The target here is TDP-4-oxo-6-deoxy-alpha-D-glucose-3,4-oxoisomerase, a bacterial enzyme that acts on a nucleotide-linked sugar. The binder is a nanobody, a single antibody domain that usually reaches its target through three loops, CDR1, CDR2 and CDR3. Everything said below about structure or binding comes from computation; none of it has been measured in a laboratory. Residues are numbered straight along each chain as shown, not by an antibody scheme.

Target sequence: MTKIINLPKITDPRGNLTFLQYPNQIPFEIERTFWTYDVPGGEIRGGHAYHKQEEIIIALSGSFDVVITNLDGSVEKYSLNRSYYGLYLPAKTWRHIENFSTNSLALHISSDAFSKDDYIRDFEYLKKLSNE

Starting binder sequence: QVQLQESGGGLVQAGGSLRLSCAASGTTVSDNYSGWYRQAPGKEREFVATIYSSGGTLYADSVKGRFTISRDNAKNTVYLQMNSLKPEDTAVYYCAVYVVRRGGGRSVTRYWGQGTQVTVSS

The predicted pose of the binder on its target:
Amino acid sequence: MTKIINLPKITDPRGNLTFLQYPNQIPFEIERTFWTYDVPGGEIRGGHAYHKQEEIIIALSGSFDVVITNLDGSVEKYSLNRSYYGLYLPAKTWRHIENFSTNSLALHISSDAFSKDDYIRDFEYLKKLSNE
Amino acid sequence: QVQLQESGGGLVQAGGSLRLSCAASGTTVSDNYSGWYRQAPGKEREFVATIYSSGGTLYADSVKGRFTISRDNAKNTVYLQMNSLKPEDTAVYYCAVYVVRRGGGRSVTRYWGQGTQVTVSS
């Protein structure tokens, strides 16, 4: 189930620290990280799901909206605007990301190494897989 | 108070066209996501189309190429243009708007209109 994961925040007058580690904060071992930056105004990223990959998305700076489309067509929106919480996305979750603020830094933490074959880029195909 | 009012339904011959409208009050369609659903007698309500705040769209396979969702932000109204209508399209059509509140975690409220009947005769 897609959900917000609150991360530990250690408050300090000299600057705060946030961390995450398996299994304390996330339900998968980390295999890969990647990040999106310098997103032009009005651009949309994503528009896919994954067969196996689970991930956490964190706004390390700036803000953006992660939009989930469920198989029945219903929509959920998660606005990420702080670095001390993230969004957990399980496998087979259709998402796109929009509304990036200037100089946003979107960190992705993944359960799997990169694989082109893990991408699902057709929503109707995702619906078909889930009915089988 | 979010309210949605559908209009434009009616009786039409197979192969014909209708345009449904969903006028919204109490929320702004451009800031949210909107969709159309339909429910035939004795069946569950099913997804037809979604329009995202970005303007991107998604359609059920059964209506792709025949139906077009759009909106007019100045009129705060969502439309469904239905072409090449078939008897199988006969249903009550419902407008939906999805409102997500920021802060405090996930909050999703889906609002429904009252529905408008579309009947396609052979």

How does the starting design sit on the enzyme? The model cannot say with confidence: it offers no placement firm enough to read contacts from. This design is the first parent. Each variant below is compared with the current parent, and replaces it only if it is predicted to be better.

What happens with tryptophan in place of Tyr98, in CDR3? The variant comes out ahead in the prediction, by a plain margin, and becomes the parent. The old tyrosine has no trustworthy contacts to compare, but the new Trp98 lies against the target's Gly73, Ser74 and Val75. Its broad aromatic surface probably suits this patch, which offers little charge to pair with.

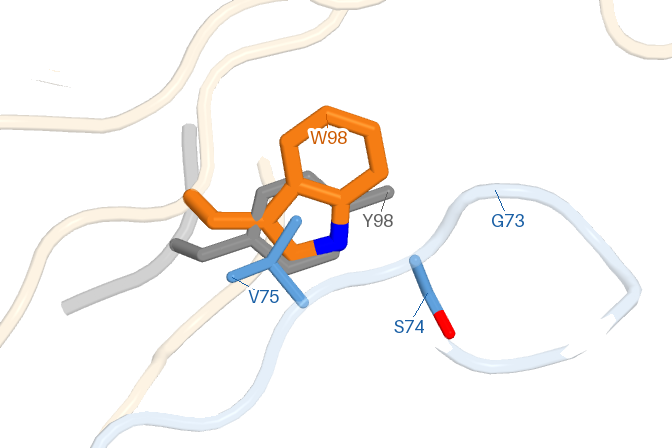
Tryptophan in place of the binder's Tyr98, with the old side chain gray, the new one orange and the target's Gly73, Ser74 and Val75 blue. Here and below, any dashes link polar atoms that lie close in one sampled model; the text goes by what most predictions agree on, which may be fewer bonds.

Further along CDR3, what does asparagine in place of Ser107 do? Almost nothing, by the model: the variant is level with the parent, which stays as it is. Ser107 has only a slight contact with the target's Lys77, and Asn107 has the same. Elsewhere, the binder's Tyr52 no longer lies against the target's Val75. Asparagine is polar like serine, which may be why so little changes.

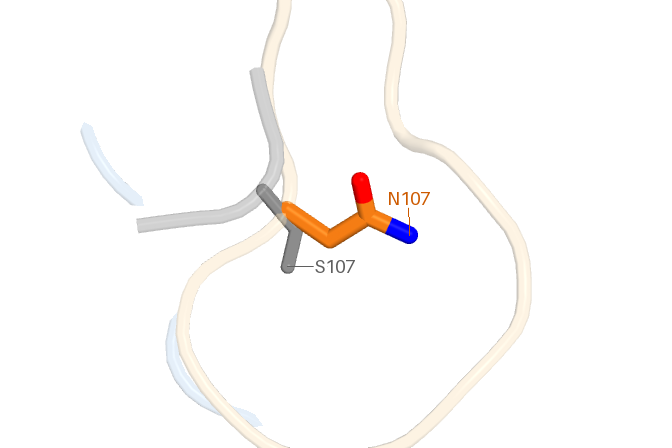
Asparagine in place of the binder's Ser107, with no target residue close enough to be drawn.

Now take asparagine in place of Gly105, also in CDR3. Is there room for a side chain here? The swap is expected to hurt badly, and the parent is kept. Gly105 only grazes the target's Ile4, Lys77 and Tyr78, yet with Asn105 the model loses its confident placement. Glycine has no side chain, so the likely problem is the added bulk, or the flexibility lost with it.

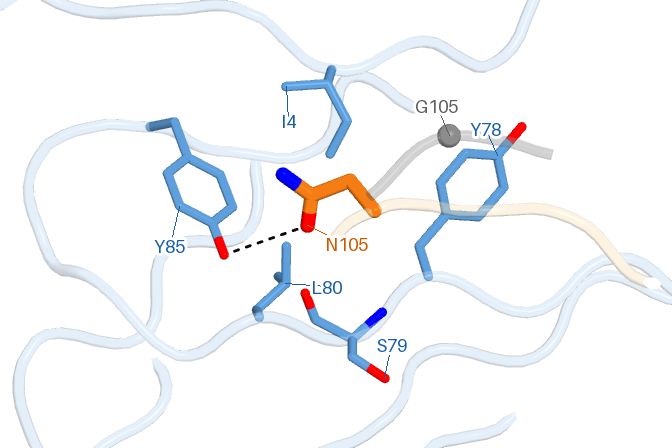
Asparagine in place of the binder's Gly105, near the target's Ile4, Tyr78, Ser79, Leu80 and Tyr85.

Two swaps come together next: serine in place of Tyr33 in CDR1, and aspartate in place of Ser53 in CDR2. How does the pair fare? It falls far behind in the prediction, and neither swap is kept. In the parent, Tyr33 lies over the target's Val67, Val75 and Lys77 and hydrogen-bonds to Glu98, which Ser53 also hydrogen-bonds. In the variant, no reliable contacts remain. Serine gives up the aromatic ring and aspartate brings a negative charge towards Glu98; either could do the harm, and the pair cannot separate them.

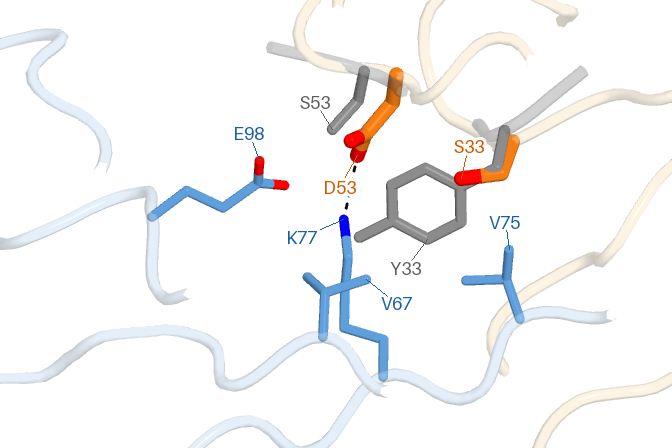
Serine in place of the binder's Tyr33 and aspartate in place of its Ser53, near the target's Val67, Val75, Lys77 and Glu98.

What if proline takes the place of Arg106 in CDR3? The modelled interaction gets much weaker, so the arginine stays. Arg106 rests on the target's Glu76 and Tyr78 and forms a salt bridge with Glu76. Proline carries no charge and cannot replace that bridge, which may explain why the model no longer settles on a pose.

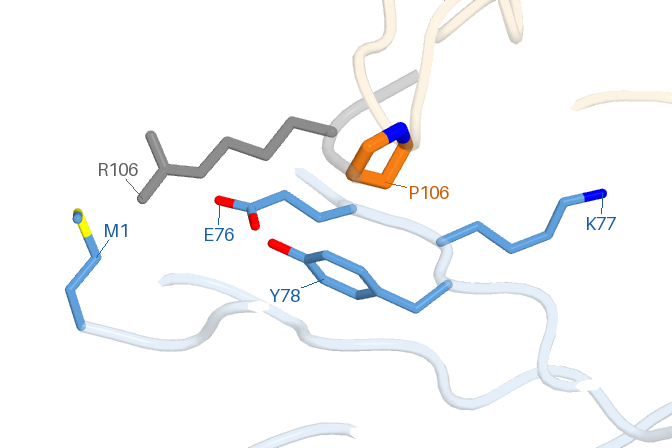
Proline in place of the binder's Arg106, near the target's Met1, Glu76, Lys77 and Tyr78.

Back in CDR1, can lysine stand in for Tyr33? By the model, this variant is far less likely to bind, and the parent holds. The tyrosine's packing on Val67, Val75 and Lys77 and its hydrogen bond to Glu98 give way to an uncertain pose. Lysine has no aromatic ring, and its positive charge would sit near the target's own Lys77, a probable source of repulsion.

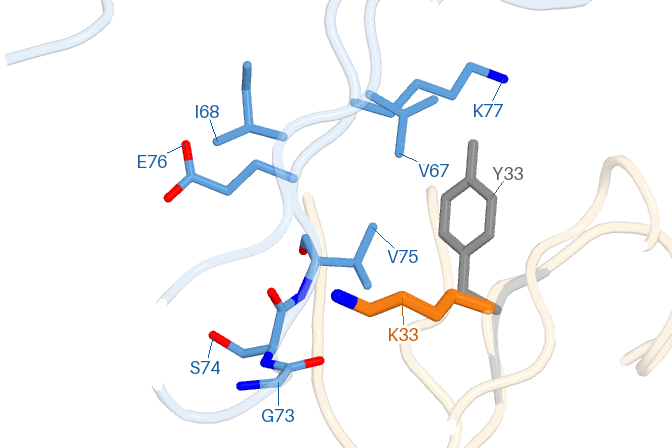
Lysine in place of the binder's Tyr33, laid onto the parent's pose, near the target's Val67, Ile68, Gly73, Ser74, Val75, Glu76 and Lys77.

In CDR2, does tyrosine work in place of Leu58? It is expected to hurt, and severely; leucine remains. Leu58 packs on the target's Phe123, while the variant has no dependable placement at all. Tyrosine is aromatic and might seem a good partner for phenylalanine, but it is larger than leucine and may not fit the space.

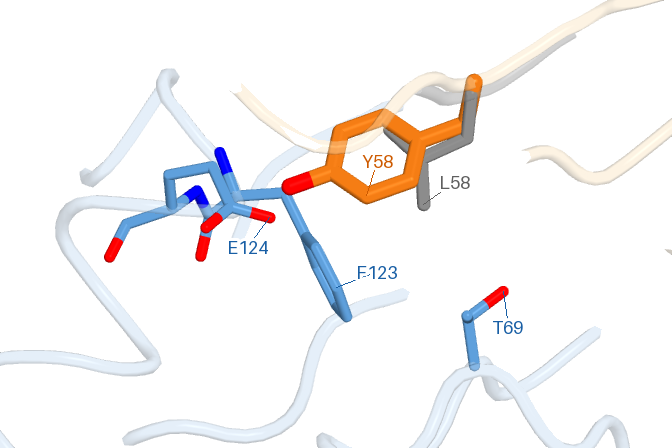
Tyrosine in place of the binder's Leu58, laid onto the parent's pose, near the target's Thr69, Phe123 and Glu124.

Another pair: phenylalanine in place of Tyr33, and glycine in place of Ser54 in CDR2. Does keeping the ring at position 33 suffice? Not in this company: the variant lands far behind the parent, which is unchanged. Both original residues hydrogen-bond to the target's Glu98, and Ser54 also touches Ile44. Phenylalanine lacks tyrosine's hydroxyl and glycine lacks a side chain, so both lose polar groups that Glu98 probably favors. Which loss matters more is unresolved.

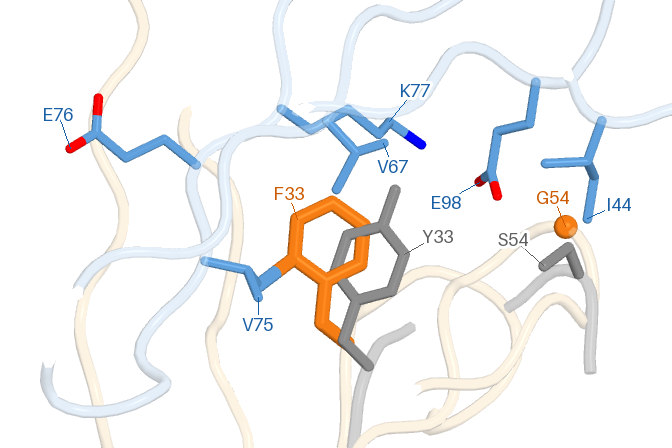
Phenylalanine in place of the binder's Tyr33 and glycine in place of its Ser54, near the target's Ile44, Val67, Val75, Glu76, Lys77 and Glu98.

What do isoleucine in place of Gly104 and asparagine in place of Ser107 do together in CDR3? The model puts this variant plainly ahead, and both swaps carry forward into a new parent. Gly104 has no steady contact, whereas Ile104 packs on the target's Ile4 and Tyr85, a greasy side chain meeting largely nonpolar partners. Asn107 now packs on Lys77, and its backbone hydrogen-bonds to that residue's backbone. Tyr52 again loses its contact with Val75. Since asparagine alone made no difference earlier, the gain seems to need the isoleucine, by itself or with the asparagine.

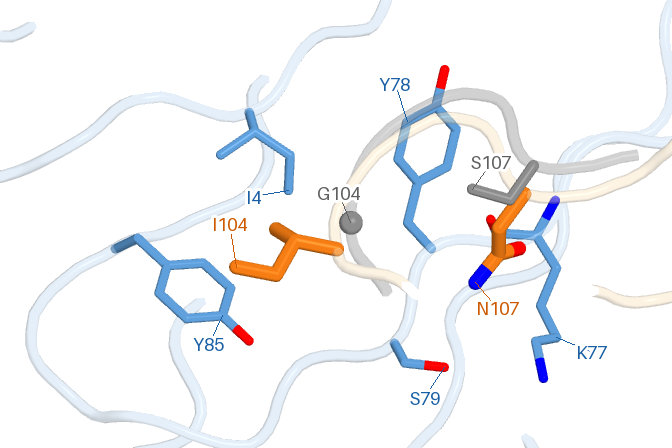
Isoleucine in place of the binder's Gly104 and asparagine in place of its Ser107, near the target's Ile4, Lys77, Tyr78, Ser79 and Tyr85.

From this parent, what follows from valine in place of Leu58 and tyrosine in place of Asn107? A steep predicted loss, so both residues stay as they were. Leu58's packing on Phe123 and Asn107's contacts with Lys77 vanish along with the confident pose. Valine is still greasy but shorter than leucine, and tyrosine is far bulkier than asparagine. Either could be at fault.

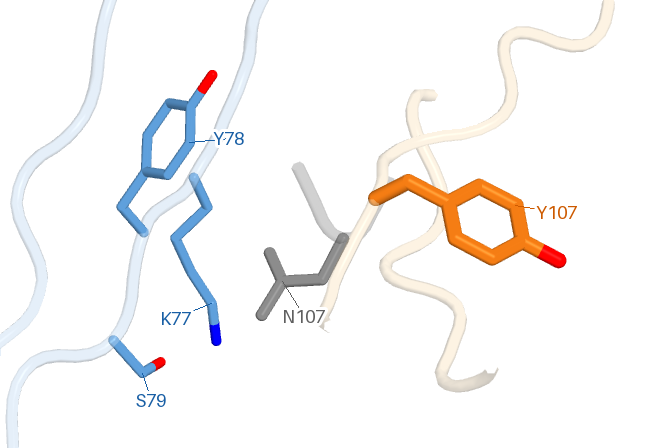
Tyrosine in place of the binder's Asn107, laid onto the parent's pose, near the target's Lys77, Tyr78 and Ser79.

Would aspartate in place of Ser53, joined by valine in place of Leu58, do any better? The variant is far less likely to bind, by the model, and the parent stands. Ser53's hydrogen bond to Glu98 and Leu58's hold on Phe123 are no longer reliably seen. Repulsion between aspartate and the negative Glu98 is a plausible cause, but the valine swap leaves the blame shared.

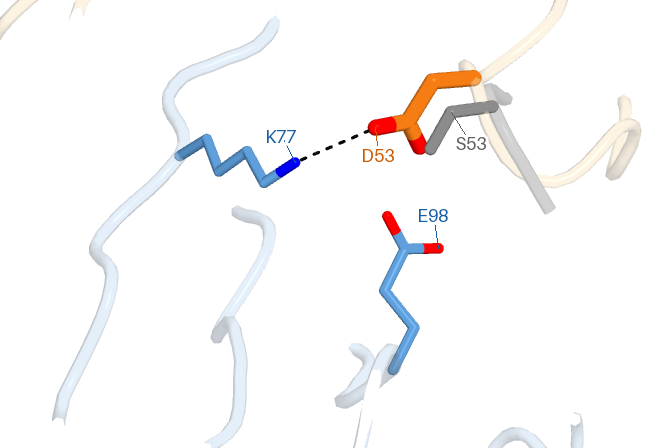
Aspartate in place of the binder's Ser53, near the target's Lys77 and Glu98.

Proline in place of Arg106 was tried on an earlier parent. What does it do now, beside Ile104 and Asn107? It is expected to help, and by a large margin, so Pro106 joins the parent. In this parent, Arg106 touches Glu76 and Tyr78 but no longer shows a salt bridge, and proline keeps both contacts. Around it, the backbone of Ile104 gains a hydrogen bond with that of Ser79, Asn107 gains a hydrogen bond to Lys77, and Val108 packs on Lys77. Proline stiffens a chain, so it may be steadying a loop shape that the newer neighbors favor.

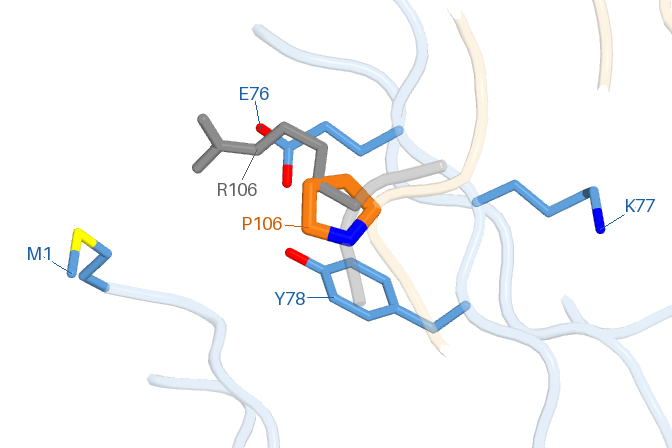
Proline in place of the binder's Arg106, near the target's Met1, Glu76, Lys77 and Tyr78.

Can asparagine replace Leu58? The modelled interaction becomes much weaker, and leucine is retained. Its packing on Phe123 disappears with the confident pose. Asparagine is polar, a poor match for a greasy aromatic ring, and here no second swap clouds the reading.

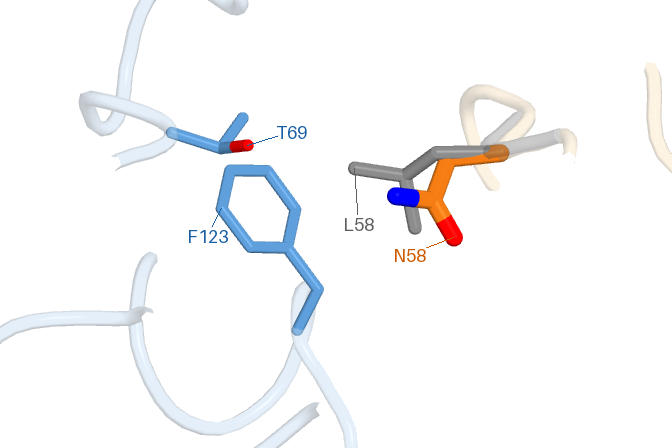
Asparagine in place of the binder's Leu58, laid onto the parent's pose, near the target's Thr69 and Phe123.

And phenylalanine in place of Pro106? This one trails the parent by a wide margin, so proline stays. Pro106's contacts with Glu76 and Tyr78 are not confidently replaced. Phenylalanine is bulkier and lacks proline's stiffness, and either difference could matter.

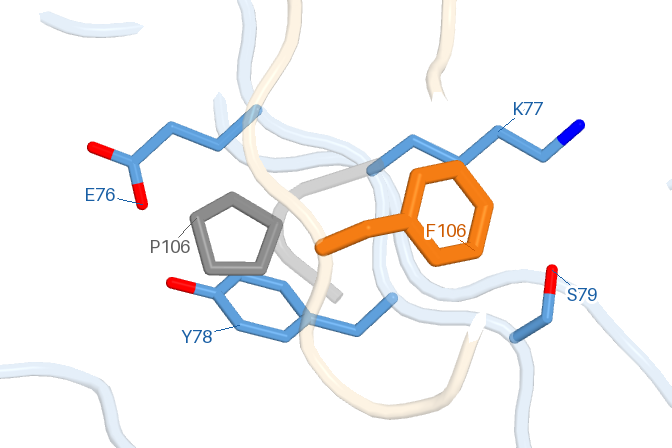
Phenylalanine in place of the binder's Pro106, near the target's Glu76, Lys77, Tyr78 and Ser79.

What about arginine in place of Gly105? Predicted binding suffers heavily, and glycine keeps its place. The light touches on Ile4, Lys77 and Tyr78 give way to an unsure pose. Arginine is large, and its positive charge near Lys77 is probably unwelcome too.

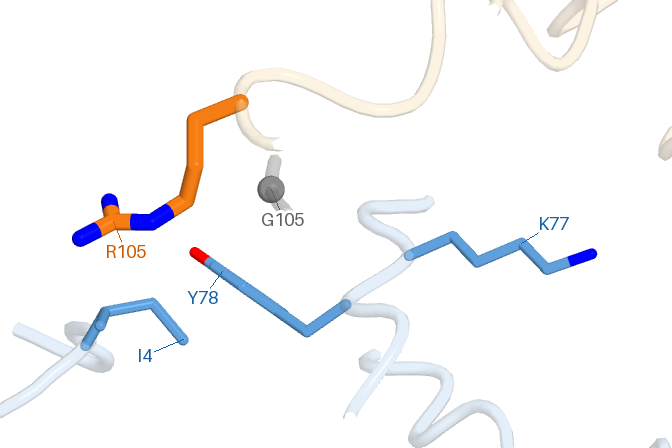
Arginine in place of the binder's Gly105, near the target's Ile4, Lys77 and Tyr78.

Finally, how do threonine in place of Ser53 and serine in place of Gly103, in CDR3, perform together? Far behind the parent, in the prediction, so neither is adopted. Yet Thr53 keeps the hydrogen bond to Glu98, and Ser103 touches Ser79 as faintly as Gly103 does. The visible losses lie elsewhere: Asn107's hydrogen bond to Lys77 and Val108's packing on it. The contacts do not show which swap causes them, or fully explain so large a drop.

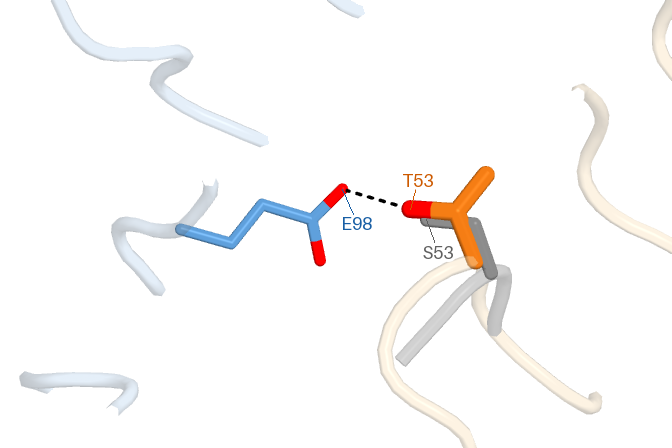
Threonine in place of the binder's Ser53, near the target's Glu98.

The best design overall is therefore the parent that carries Trp98, Ile104, Pro106 and Asn107. It is predicted to be far better than the starting design, and its modelled pose is confident.

Final binder sequence: QVQLQESGGGLVQAGGSLRLSCAASGTTVSDNYSGWYRQAPGKEREFVATIYSSGGTLYADSVKGRFTISRDNAKNTVYLQMNSLKPEDTAVYYCAVWVVRRGIGPNVTRYWGQGTQVTVSS

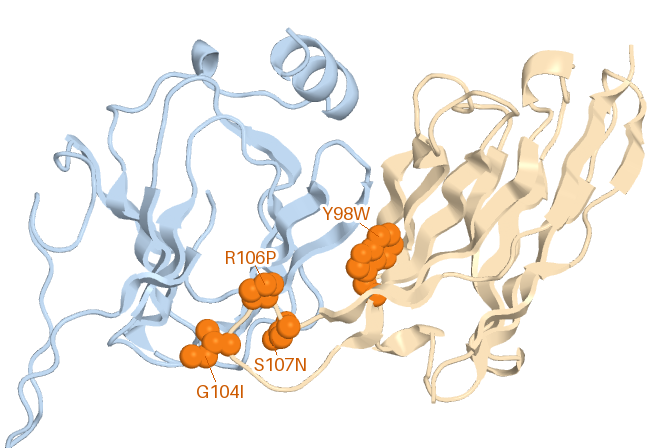
The whole final complex, with the target pale blue, the binder pale orange and the side chains that differ from the start as orange spheres.

What, then, does this target want from a binder? The predictions favor a CDR3 with a broad aromatic at 98, against Gly73, Ser74 and Val75, and a greasy side chain at 104, against Ile4 and Tyr85. They favor bare glycine at 105, where both a polar and a charged replacement fail. Proline at 106 depends on its surroundings: it fails beside Gly104 and Ser107 but does well beside Ile104 and Asn107. Asparagine at 107 suits Lys77 in that same setting.

In CDR1, tyrosine at 33 is the safest choice, offering a ring for Val67, Val75 and Lys77 and a hydrogen bond to Glu98. Lysine fails there alone; serine and phenylalanine fail only in pairs, so their verdicts are less certain. In CDR2, leucine at 58 suits Phe123: tyrosine and asparagine each fail alone, while valine is tested only in company. Small polar serines at 53 and 54 suit the area around Glu98, though every swap there was paired. Extra negative charge near Glu98, extra positive charge near Lys77 and bulk at 105 are best avoided. Tyr37, Phe47 and Tyr52 also make contacts in the final model, but no variant tests them.